# A nanobody against an OmpA-like domain, residue by residue

The target was an OmpA-like domain-containing protein from Rhodocyclales, and the sequence used may represent a single domain of it. Its binding site combined largely hydrophobic strands, neighbouring helices, and loops bearing acidic side chains and accessible backbone.

Target sequence: MGPQPDAIIKLNPGSDRLTREMEARLAAIAARAREDARVMLRLESYVPDGGSPSLNLLRAEQSLQLIKKRLVDLEVSPRRIVLAPFGEEYATARDERRYWVEIYLIKPRL

Starting nanobody: QVQLQESGGGLVQAGGSLRLSCAASGNIFEIYVMGWYRQAPGKEREFVAAIGRRGRTKYADSVKGRFTISRDNAKNTVYLQMNSLKPEDTAVYYCASIGNGYWGQGTQVTVSS

Folding the sequences together gives this model.
């Protein structure tokens, strides 16, 4: 419900390897998702305002696909995962957030 | 599970304006990042504009200042207002859910000189 993500996964630039801490966060969020089949996972990545918008969106999508693949490996159905390569809550000029993937657990309106 | 349908394309003289609409079906439209892409004959499809669920926007440099993307989540609709059109804007314009693989069928925009 609140504006905060349910998990933040920090990526390493140019690598598809996650730290052990980030893998543990993914496992925990996946377990929460499996406990309630109604839950959707919205994966957001930060897209900075500067530079090439198309390249920034591509990089954001690549980061989200990496995390989606890991969640699917953890048995979260791909139909429950929505990619949002355009995060809005952190519209700052800080470059470090371009390596963050935020995960929100949401229920569709009934 | 989202179906997208564009409308509003057509023929217009250079300097003119058009407004494209993209109607979406589906029960969670508001959580998607929506956007417009375009493809001219013989060219690769290129990014035009994107809008997040709360209205943050991004534009390709070639359209910045001339095009405006907006959304109405209550109507499940995304718009592209295109002003000061140039012959170079001639293309098929596609609505998309960015990152999730849902695309409209495209609507032709032709800008005559």
């Amino acid at each position: 419900m609140g504006p905060q993500p349910d998990a933040i996964i920090k990526l390493n630039p140019g690598s598809d390897r996650l730290t052990r801490e980030m893998e543990a966060r993914l496992a925990a969020i996946a377990a929460r998702a499996r406990e309630d089949a109604r839950v959707m996972l919205r994966l957001e990545s930060y897209v900075p305002d500067g530079g090439s918008p198309s390249l920034n969106l591509l990089r954001a999508e690549q980061s989200l696909q990496l995390i989606k693949k890991r969640l699917v490996d953890l048995e979260v159905s791909p139909r429950r995962i929505v990619l949002a390569p355009f995060g809005e809550e952190y519209a700052t000029a800080r470059d470090e957030r371009r390596y963050w993937v935020e995960i929100y657990l949401i229920k569709p309106r009934l | 599970q989202v179906q997208l349908q564009e409308s509003g394309g057509g023929l217009v003289q250079a300097g003119g304006s058009l407004r494209l609409s993209c109607a979406a079906s589906g029960n969670i439209f508001e959580i998607y990042v929506m956007g417009w892409y375009r493809q001219a004959p013989g060219k690769e499809r290129e990014f035009v504009a994107a809008i997040g669920r709360r209205g943050r926007t991004k534009y390709a440099d070639s359209v910045k200042g001339r095009f405006t993307i907006s959304r109405d989540n209550a109507k499940n609709t995304v718009y592209l207002q295109m002003n000061s059109l140039k012959p170079e804007d001639t293309a098929v314009y596609y609505c998309a859910s960015i990152g999730n693989g849902y695309w409209g069928q495209g609507t032709q925009v032709t800008v005559s000189s």

All structures and changes in binding described here were predicted by computation, not measured. Residues are numbered sequentially along each chain, without an antibody numbering scheme.

In the starting model, the binder's CDR1 loop lay against target Val82, Ala84 to Phe86, and Pro108. Its positively charged CDR2 faced the acidic target residues Glu44, Asp49 and Glu88, while CDR3 met target Leu83 and Pro85. Framework Phe47 rested on a target helix. Each candidate carried one replacement and was compared with the reference, meaning the best design up to that point.

## CDR2 and the acidic loops

The first candidate, K58Y in CDR2, was predicted to be strongly deleterious. Binder Lys58 had formed a salt bridge with target Asp49, hydrogen-bonded to the backbone of Val47 and Pro48, and lain against Val47 and Phe86. The tyrosine variant could not be placed reliably, so its contacts were unknown. A rigid, uncharged ring was probably a poor substitute for a flexible chain with a positive tip.

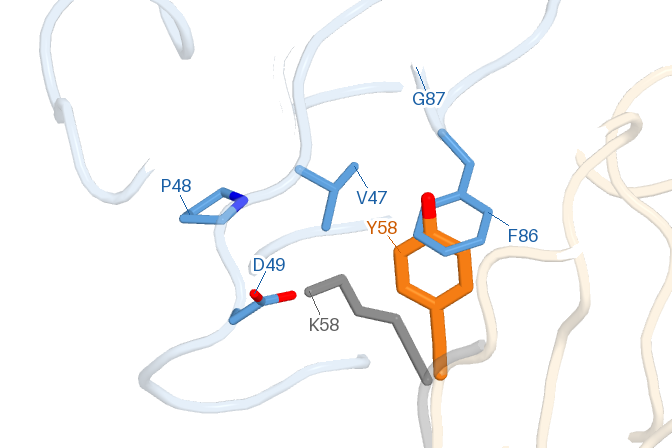
K58Y laid onto the earlier design's pose, with the old side chain in gray, the new one in orange, and target Val47, Pro48, Asp49 and Phe86 in blue. Throughout, dashed lines are the polar contacts of just the one model drawn; the text goes by what most predictions agree on, which may be fewer bonds.

R54L, in the same loop, was predicted to be neutral. Leucine preserved the packing of binder Arg54 against target Glu88, although a backbone hydrogen bond to that residue disappeared, as did the contact of binder Val33 with target Pro85. The positive charge at this position appeared dispensable.

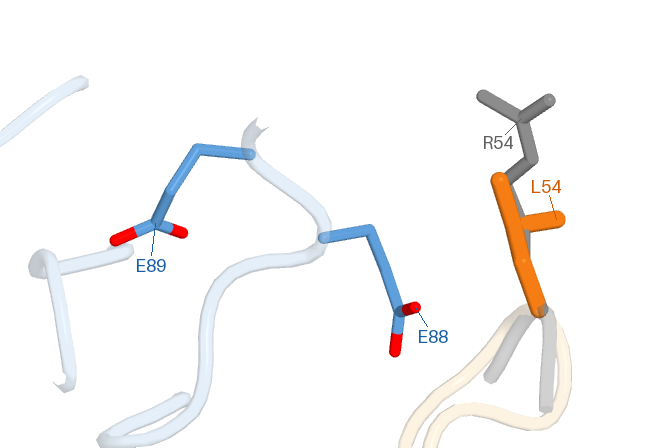
R54L beside target Glu88 and Glu89.

For G52L, also in CDR2, the prediction was deleterious. Binder Gly52 had only grazed target Phe86 and Glu88, and leucine packed against both. However, binder Arg56 lost its packing on Phe86, and binder Phe47 lost contact with target Pro53 and Ser54. The added bulk may have gained local contact by displacing other parts of the interface.

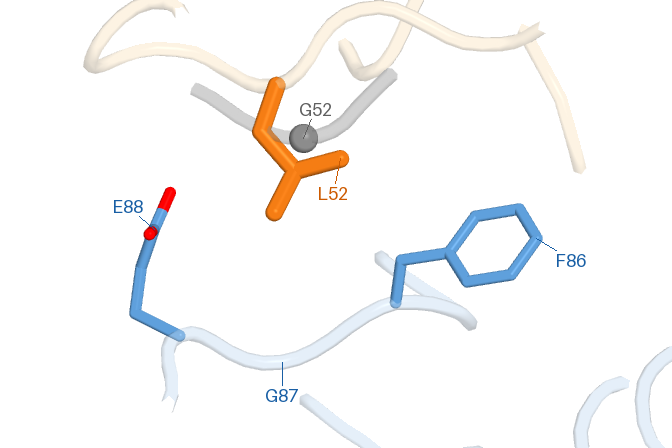
G52L with target Phe86, Gly87 and Glu88.

## CDR3 and CDR1 along the strands

G99A in CDR3 was predicted to be strongly deleterious. Binder Gly99 had made only faint contact with target Glu61, Gln65, Leu83 and Pro85, where a helix ran beside a strand. With alanine, no dependable model of the complex emerged. Such sensitivity to a methyl group suggested either very little room or a backbone shape that needed glycine.

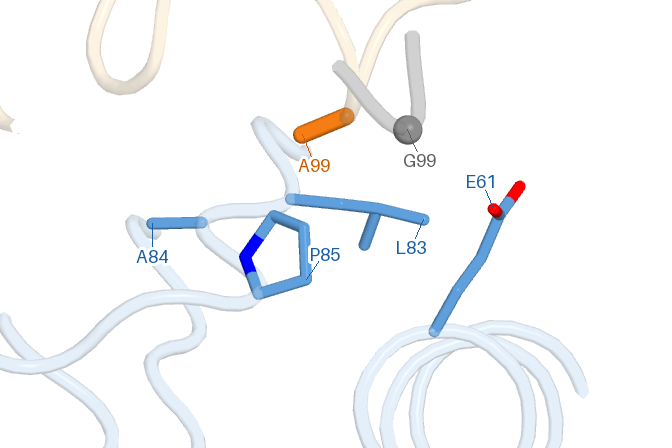
G99A laid onto the earlier design's pose, near target Glu61, Leu83, Ala84 and Pro85.

G99N, a polar replacement at the same position, also gave a strongly deleterious prediction. Asparagine could in principle have hydrogen-bonded to the polar target residues near the glycine, but the binder's placement was again uncertain. Polarity apparently did not offset the cost of adding a side chain.

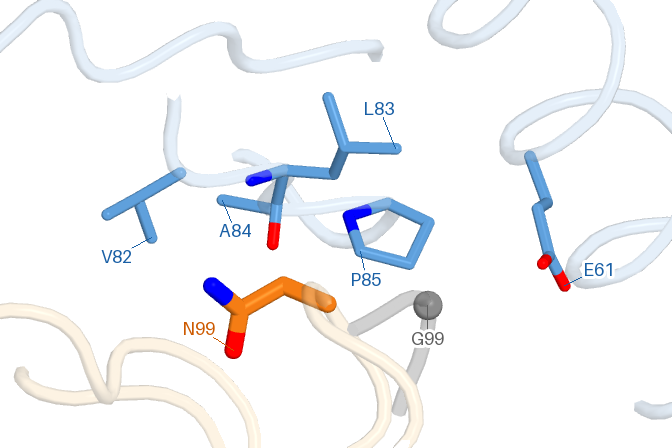
G99N overlaid on the earlier design's pose, with target Glu61 and Val82 to Pro85.

I31L in CDR1 was predicted to be beneficial, and this candidate became the reference. Binder Ile31 had packed against target Val82 and made a backbone hydrogen bond to Arg42. Leucine kept both interactions and added packing against target Met40, Arg42 and Ile106. Moving the branch one carbon farther from the backbone probably fitted this largely nonpolar patch better. The gain came despite lost contacts between binder Val33 and target Pro85, and between binder Phe47 and target Ser54.

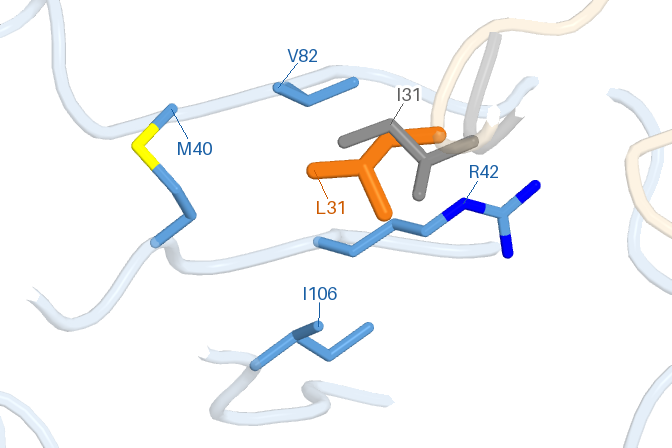
I31L among target Met40, Arg42, Val82 and Ile106.

With Leu31 carried forward, I98S in CDR3 was predicted to be strongly deleterious. In the reference, binder Ile98 lightly touched target Leu57, Leu83 and Pro85, and serine made similarly slight contact with Glu61, Leu83 and Pro85. These contacts did not explain so large an effect. Isoleucine may have helped support the shape of CDR3.

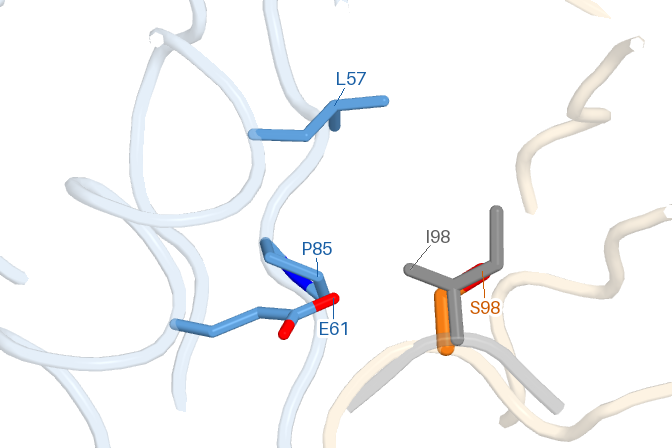
I98S near target Leu57, Glu61 and Pro85.

The next candidate carried G99K, and its predicted effect was strongly deleterious. Lysine offered a charge complementary to target Glu61, which the glycine had just reached, yet no reliable bound arrangement was found. Small, polar and charged replacements had now fared alike, pointing to a need for glycine's size or flexibility.

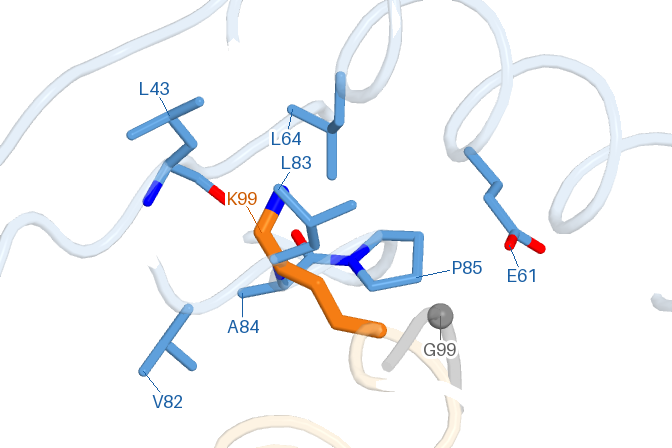
G99K laid onto the earlier design's pose, with target Leu43, Glu61, Leu64 and Val82 to Pro85.

## The charged face of CDR2 and its edge

Reversing a charge with R53E was predicted to be deleterious. Binder Arg53 had rested against target Arg42 despite their like charges, and glutamate turned that pairing into a salt bridge. It also brought negative charge close to target Glu44. Meanwhile, binder Arg54 bridged to Glu44 but approached target Arg42, and binder Lys58 lost its bridge to target Asp49. Relieving one repulsion on this mixed surface seemed to create others.

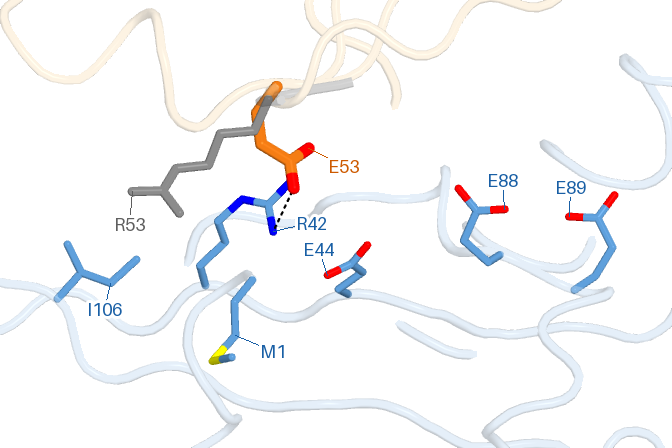
R53E with nearby target residues, including Arg42, Glu44 and Glu88.

R56K came out neutral in the prediction. Binder Arg56 had formed a salt bridge with target Asp49 and hydrogen bonds to the backbone of Val47 and Gly87. Lysine kept the Gly87 bond and the packing on Phe86, but gave up Asp49 and Val47. New packing against target Glu88 and Tyr90, with a backbone hydrogen bond to Glu88, plausibly compensated. The reference retained arginine.

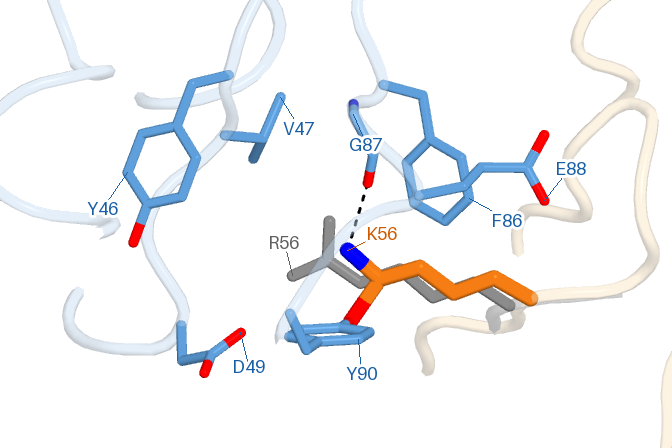
R56K with target Val47, Asp49, Phe86, Gly87, Glu88 and Tyr90.

The converse exchange at a nearby position, K58R, was predicted to be neutral. Arginine kept the hydrogen bond to the target's Pro48 backbone and the contact with Phe86. It lost the packing on target Val47 and leaned on Asp49 without a salt bridge, while binder Val33 regained target Pro85. Read alongside K58Y, this suggested that a long, positive side chain mattered more than any exact set of contacts.

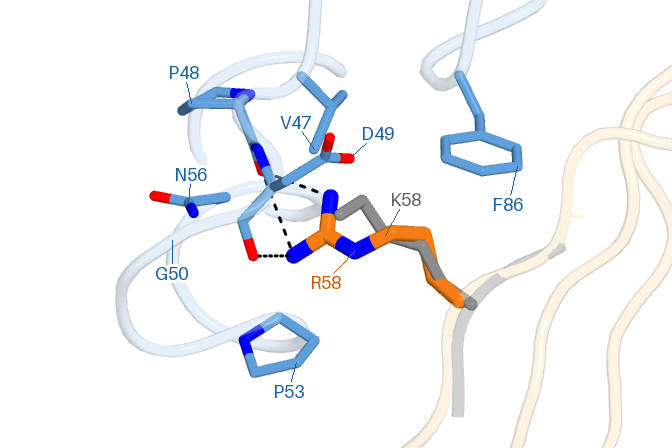
K58R beside target Val47, Pro48, Asp49 and Phe86.

A neutral prediction also followed Y59R. Both tyrosine and arginine at this binder position merely brushed target Pro53, so a large change in chemistry probably had little to act on. The reference stayed as it was.

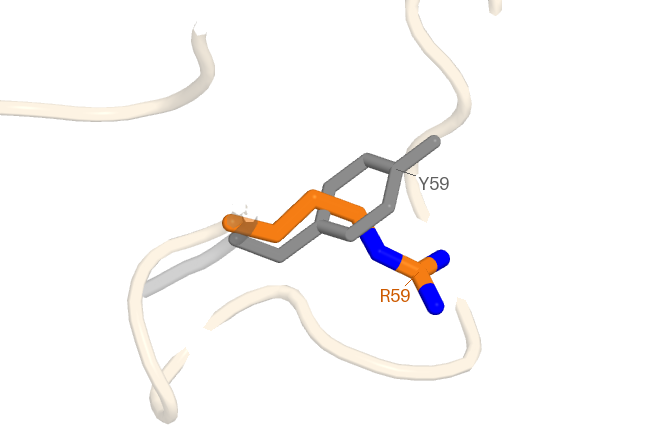
Y59R, with no target residue near enough to be drawn.

## Around target Val82 and Leu83

Y32V in CDR1 was predicted to be neutral. Binder Tyr32 had packed against target Val82, which the smaller valine scarcely reached. Binder Ile28 lost target Pro108, and binder Leu31 lost its Met40 packing and its backbone bond to Arg42. In return, binder Val33 met target Pro85, binder Phe47 met target Ser54, and binder Arg56 hydrogen-bonded to the target's Glu89 backbone. The losses and gains appeared to cancel.

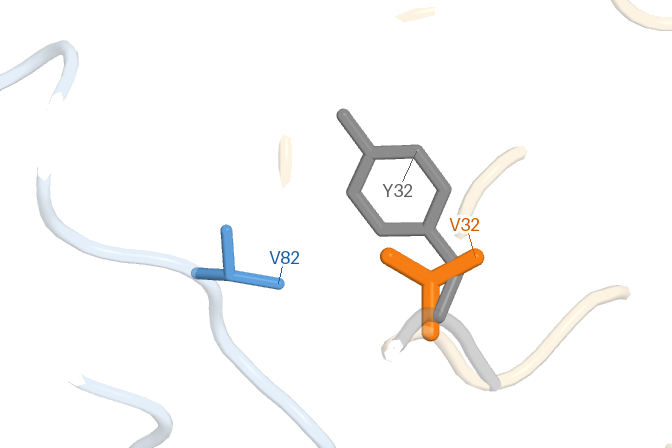
Y32V next to target Val82.

In CDR3, N100H was predicted to be deleterious. Like binder Asn100, histidine packed against target Leu83 and hydrogen-bonded to its backbone, and it also reached Val82. Binder Val33 and Arg56 gained packing on target Pro85 and Glu89, respectively. The contacts did not account for the outcome, a reminder that touching more of the target need not improve a design.

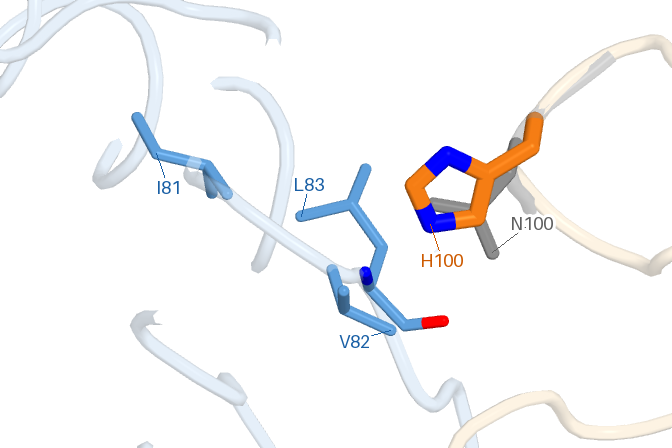
N100H alongside target Ile81, Val82 and Leu83.

## CDR2 beside target Glu88

R54Q was neutral in its predicted effect. The packing of binder Arg54 against target Glu88 gave way to a backbone hydrogen bond with the same residue. Since both leucine and glutamine were tolerated, this position seemed undemanding about side-chain chemistry.

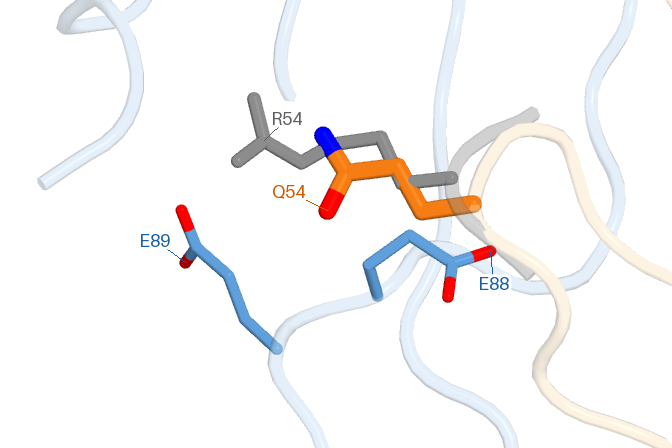
R54Q beside target Glu88 and Glu89.

The prediction for G52T was deleterious. Where binder Gly52 had only skimmed target Phe86, threonine packed against it and hydrogen-bonded to Glu88. Binder Val33 also regained target Pro85, but binder Leu31 lost its packing on target Arg42, and binder Lys58 lost its salt bridge to target Asp49. As with leucine, filling this space appeared to disturb useful contacts elsewhere.

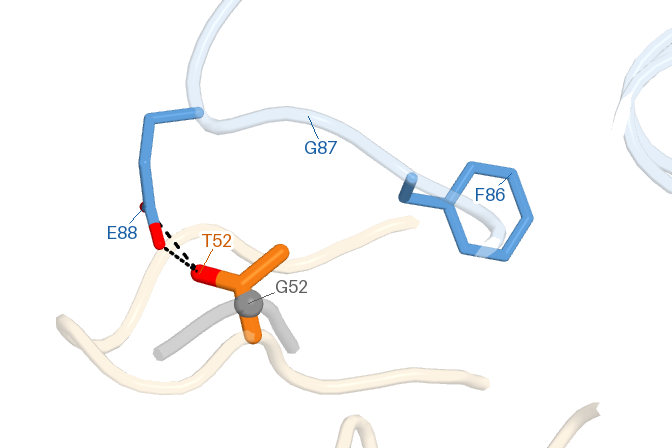
G52T with target Phe86, Gly87 and Glu88.

## CDR1 between the target's C-terminus and strands

E30I was predicted to be deleterious. Binder Glu30 had been in marginal contact with target Arg109, whereas isoleucine found no consistent partner. Losing an attraction between opposite charges could have contributed, although so faint a contact was thin evidence.

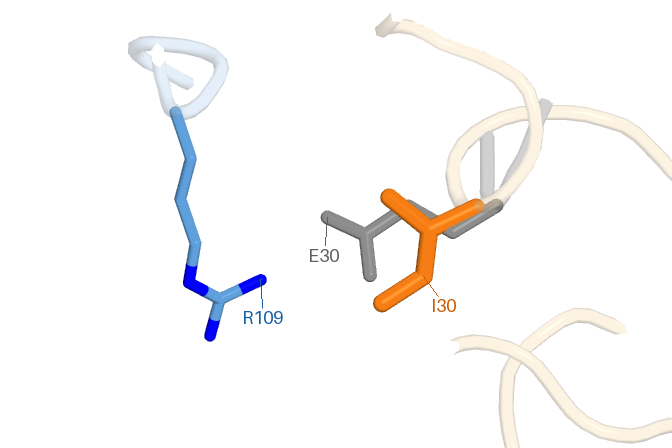
E30I near target Arg109.

N27Y likewise drew a deleterious prediction. Binder Asn27 had sat just within reach of target Pro108, Arg109 and Leu110, and tyrosine made no lasting contact despite its greater size. A small polar residue may have suited this edge or the shape of CDR1 better, but the contacts left the cause unclear.

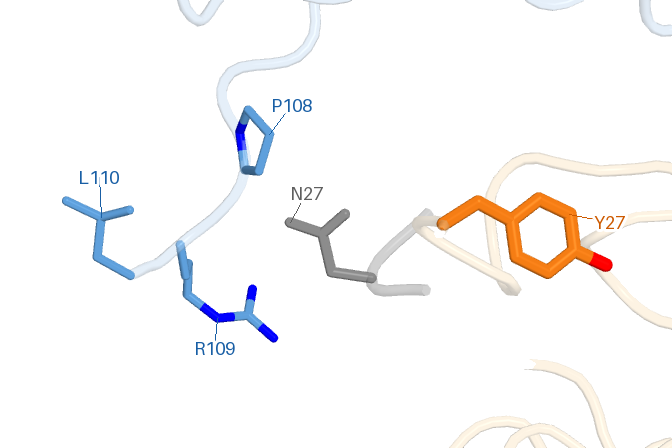
N27Y near target Pro108, Arg109 and Leu110.

Y32F was predicted to be beneficial, and this candidate became the reference. Phenylalanine kept tyrosine's packing against target Val82. Elsewhere, binder Val33 regained target Pro85, binder Phe47 regained target Ser54, and binder Arg54 formed a hydrogen bond to target Tyr90. Removing the hydroxyl may have let the binder settle more favorably, while keeping the ring may have preserved the CDR1 contacts lost with valine.

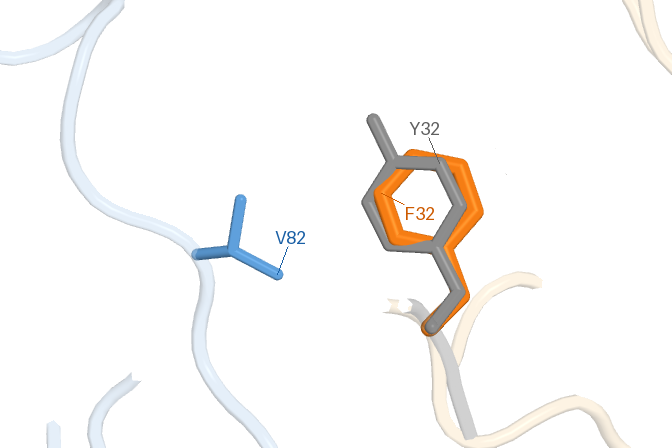
Y32F next to target Val82.

## The interface as a whole

The best design carried I31L and Y32F, and it was predicted to be a large improvement over the starting nanobody.

Final nanobody: QVQLQESGGGLVQAGGSLRLSCAASGNIFELFVMGWYRQAPGKEREFVAAIGRRGRTKYADSVKGRFTISRDNAKNTVYLQMNSLKPEDTAVYYCASIGNGYWGQGTQVTVSS

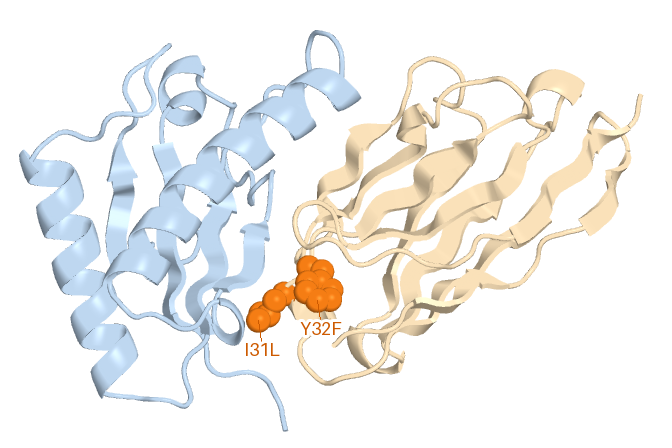
The whole final complex, with the target in pale blue, the binder in pale orange, and the side chains changed by I31L and Y32F as orange spheres.

The predictions favored well-fitted hydrophobic side chains along the target's strands. Binder position 31 was best served by leucine, which spanned target Met40, Arg42, Val82 and Ile106, and position 32 by phenylalanine against Val82. Binder Ile28, Val33 and Phe47 extended the packing, although no replacements tested them. At the edge, the predictions favored keeping binder Asn27 and Glu30 over the more hydrophobic residues tried. In the final model they engaged target Arg109 through a hydrogen bond to its backbone and a salt bridge, respectively.

Facing target Asp49 and the nearby backbone, the favored designs had long, positive side chains at binder positions 56 and 58, where lysine and arginine fared similarly. Arginine was preferred to glutamate at binder position 53, while positions 54 and 59 tolerated the changes tried. In CDR3, the predictions favored Ile98 by target Pro85, Gly99 with its backbone bonded to target Gln65, and Asn100 against target Leu83.

The changes to avoid, by these predictions, were a side chain at binder Gly52 or Gly99, tyrosine at position 58, serine at 98 and histidine at 100. Against this target, the predictions favored small adjustments to existing hydrophobic contacts, with the glycines and the positive charges facing target Asp49 left in place.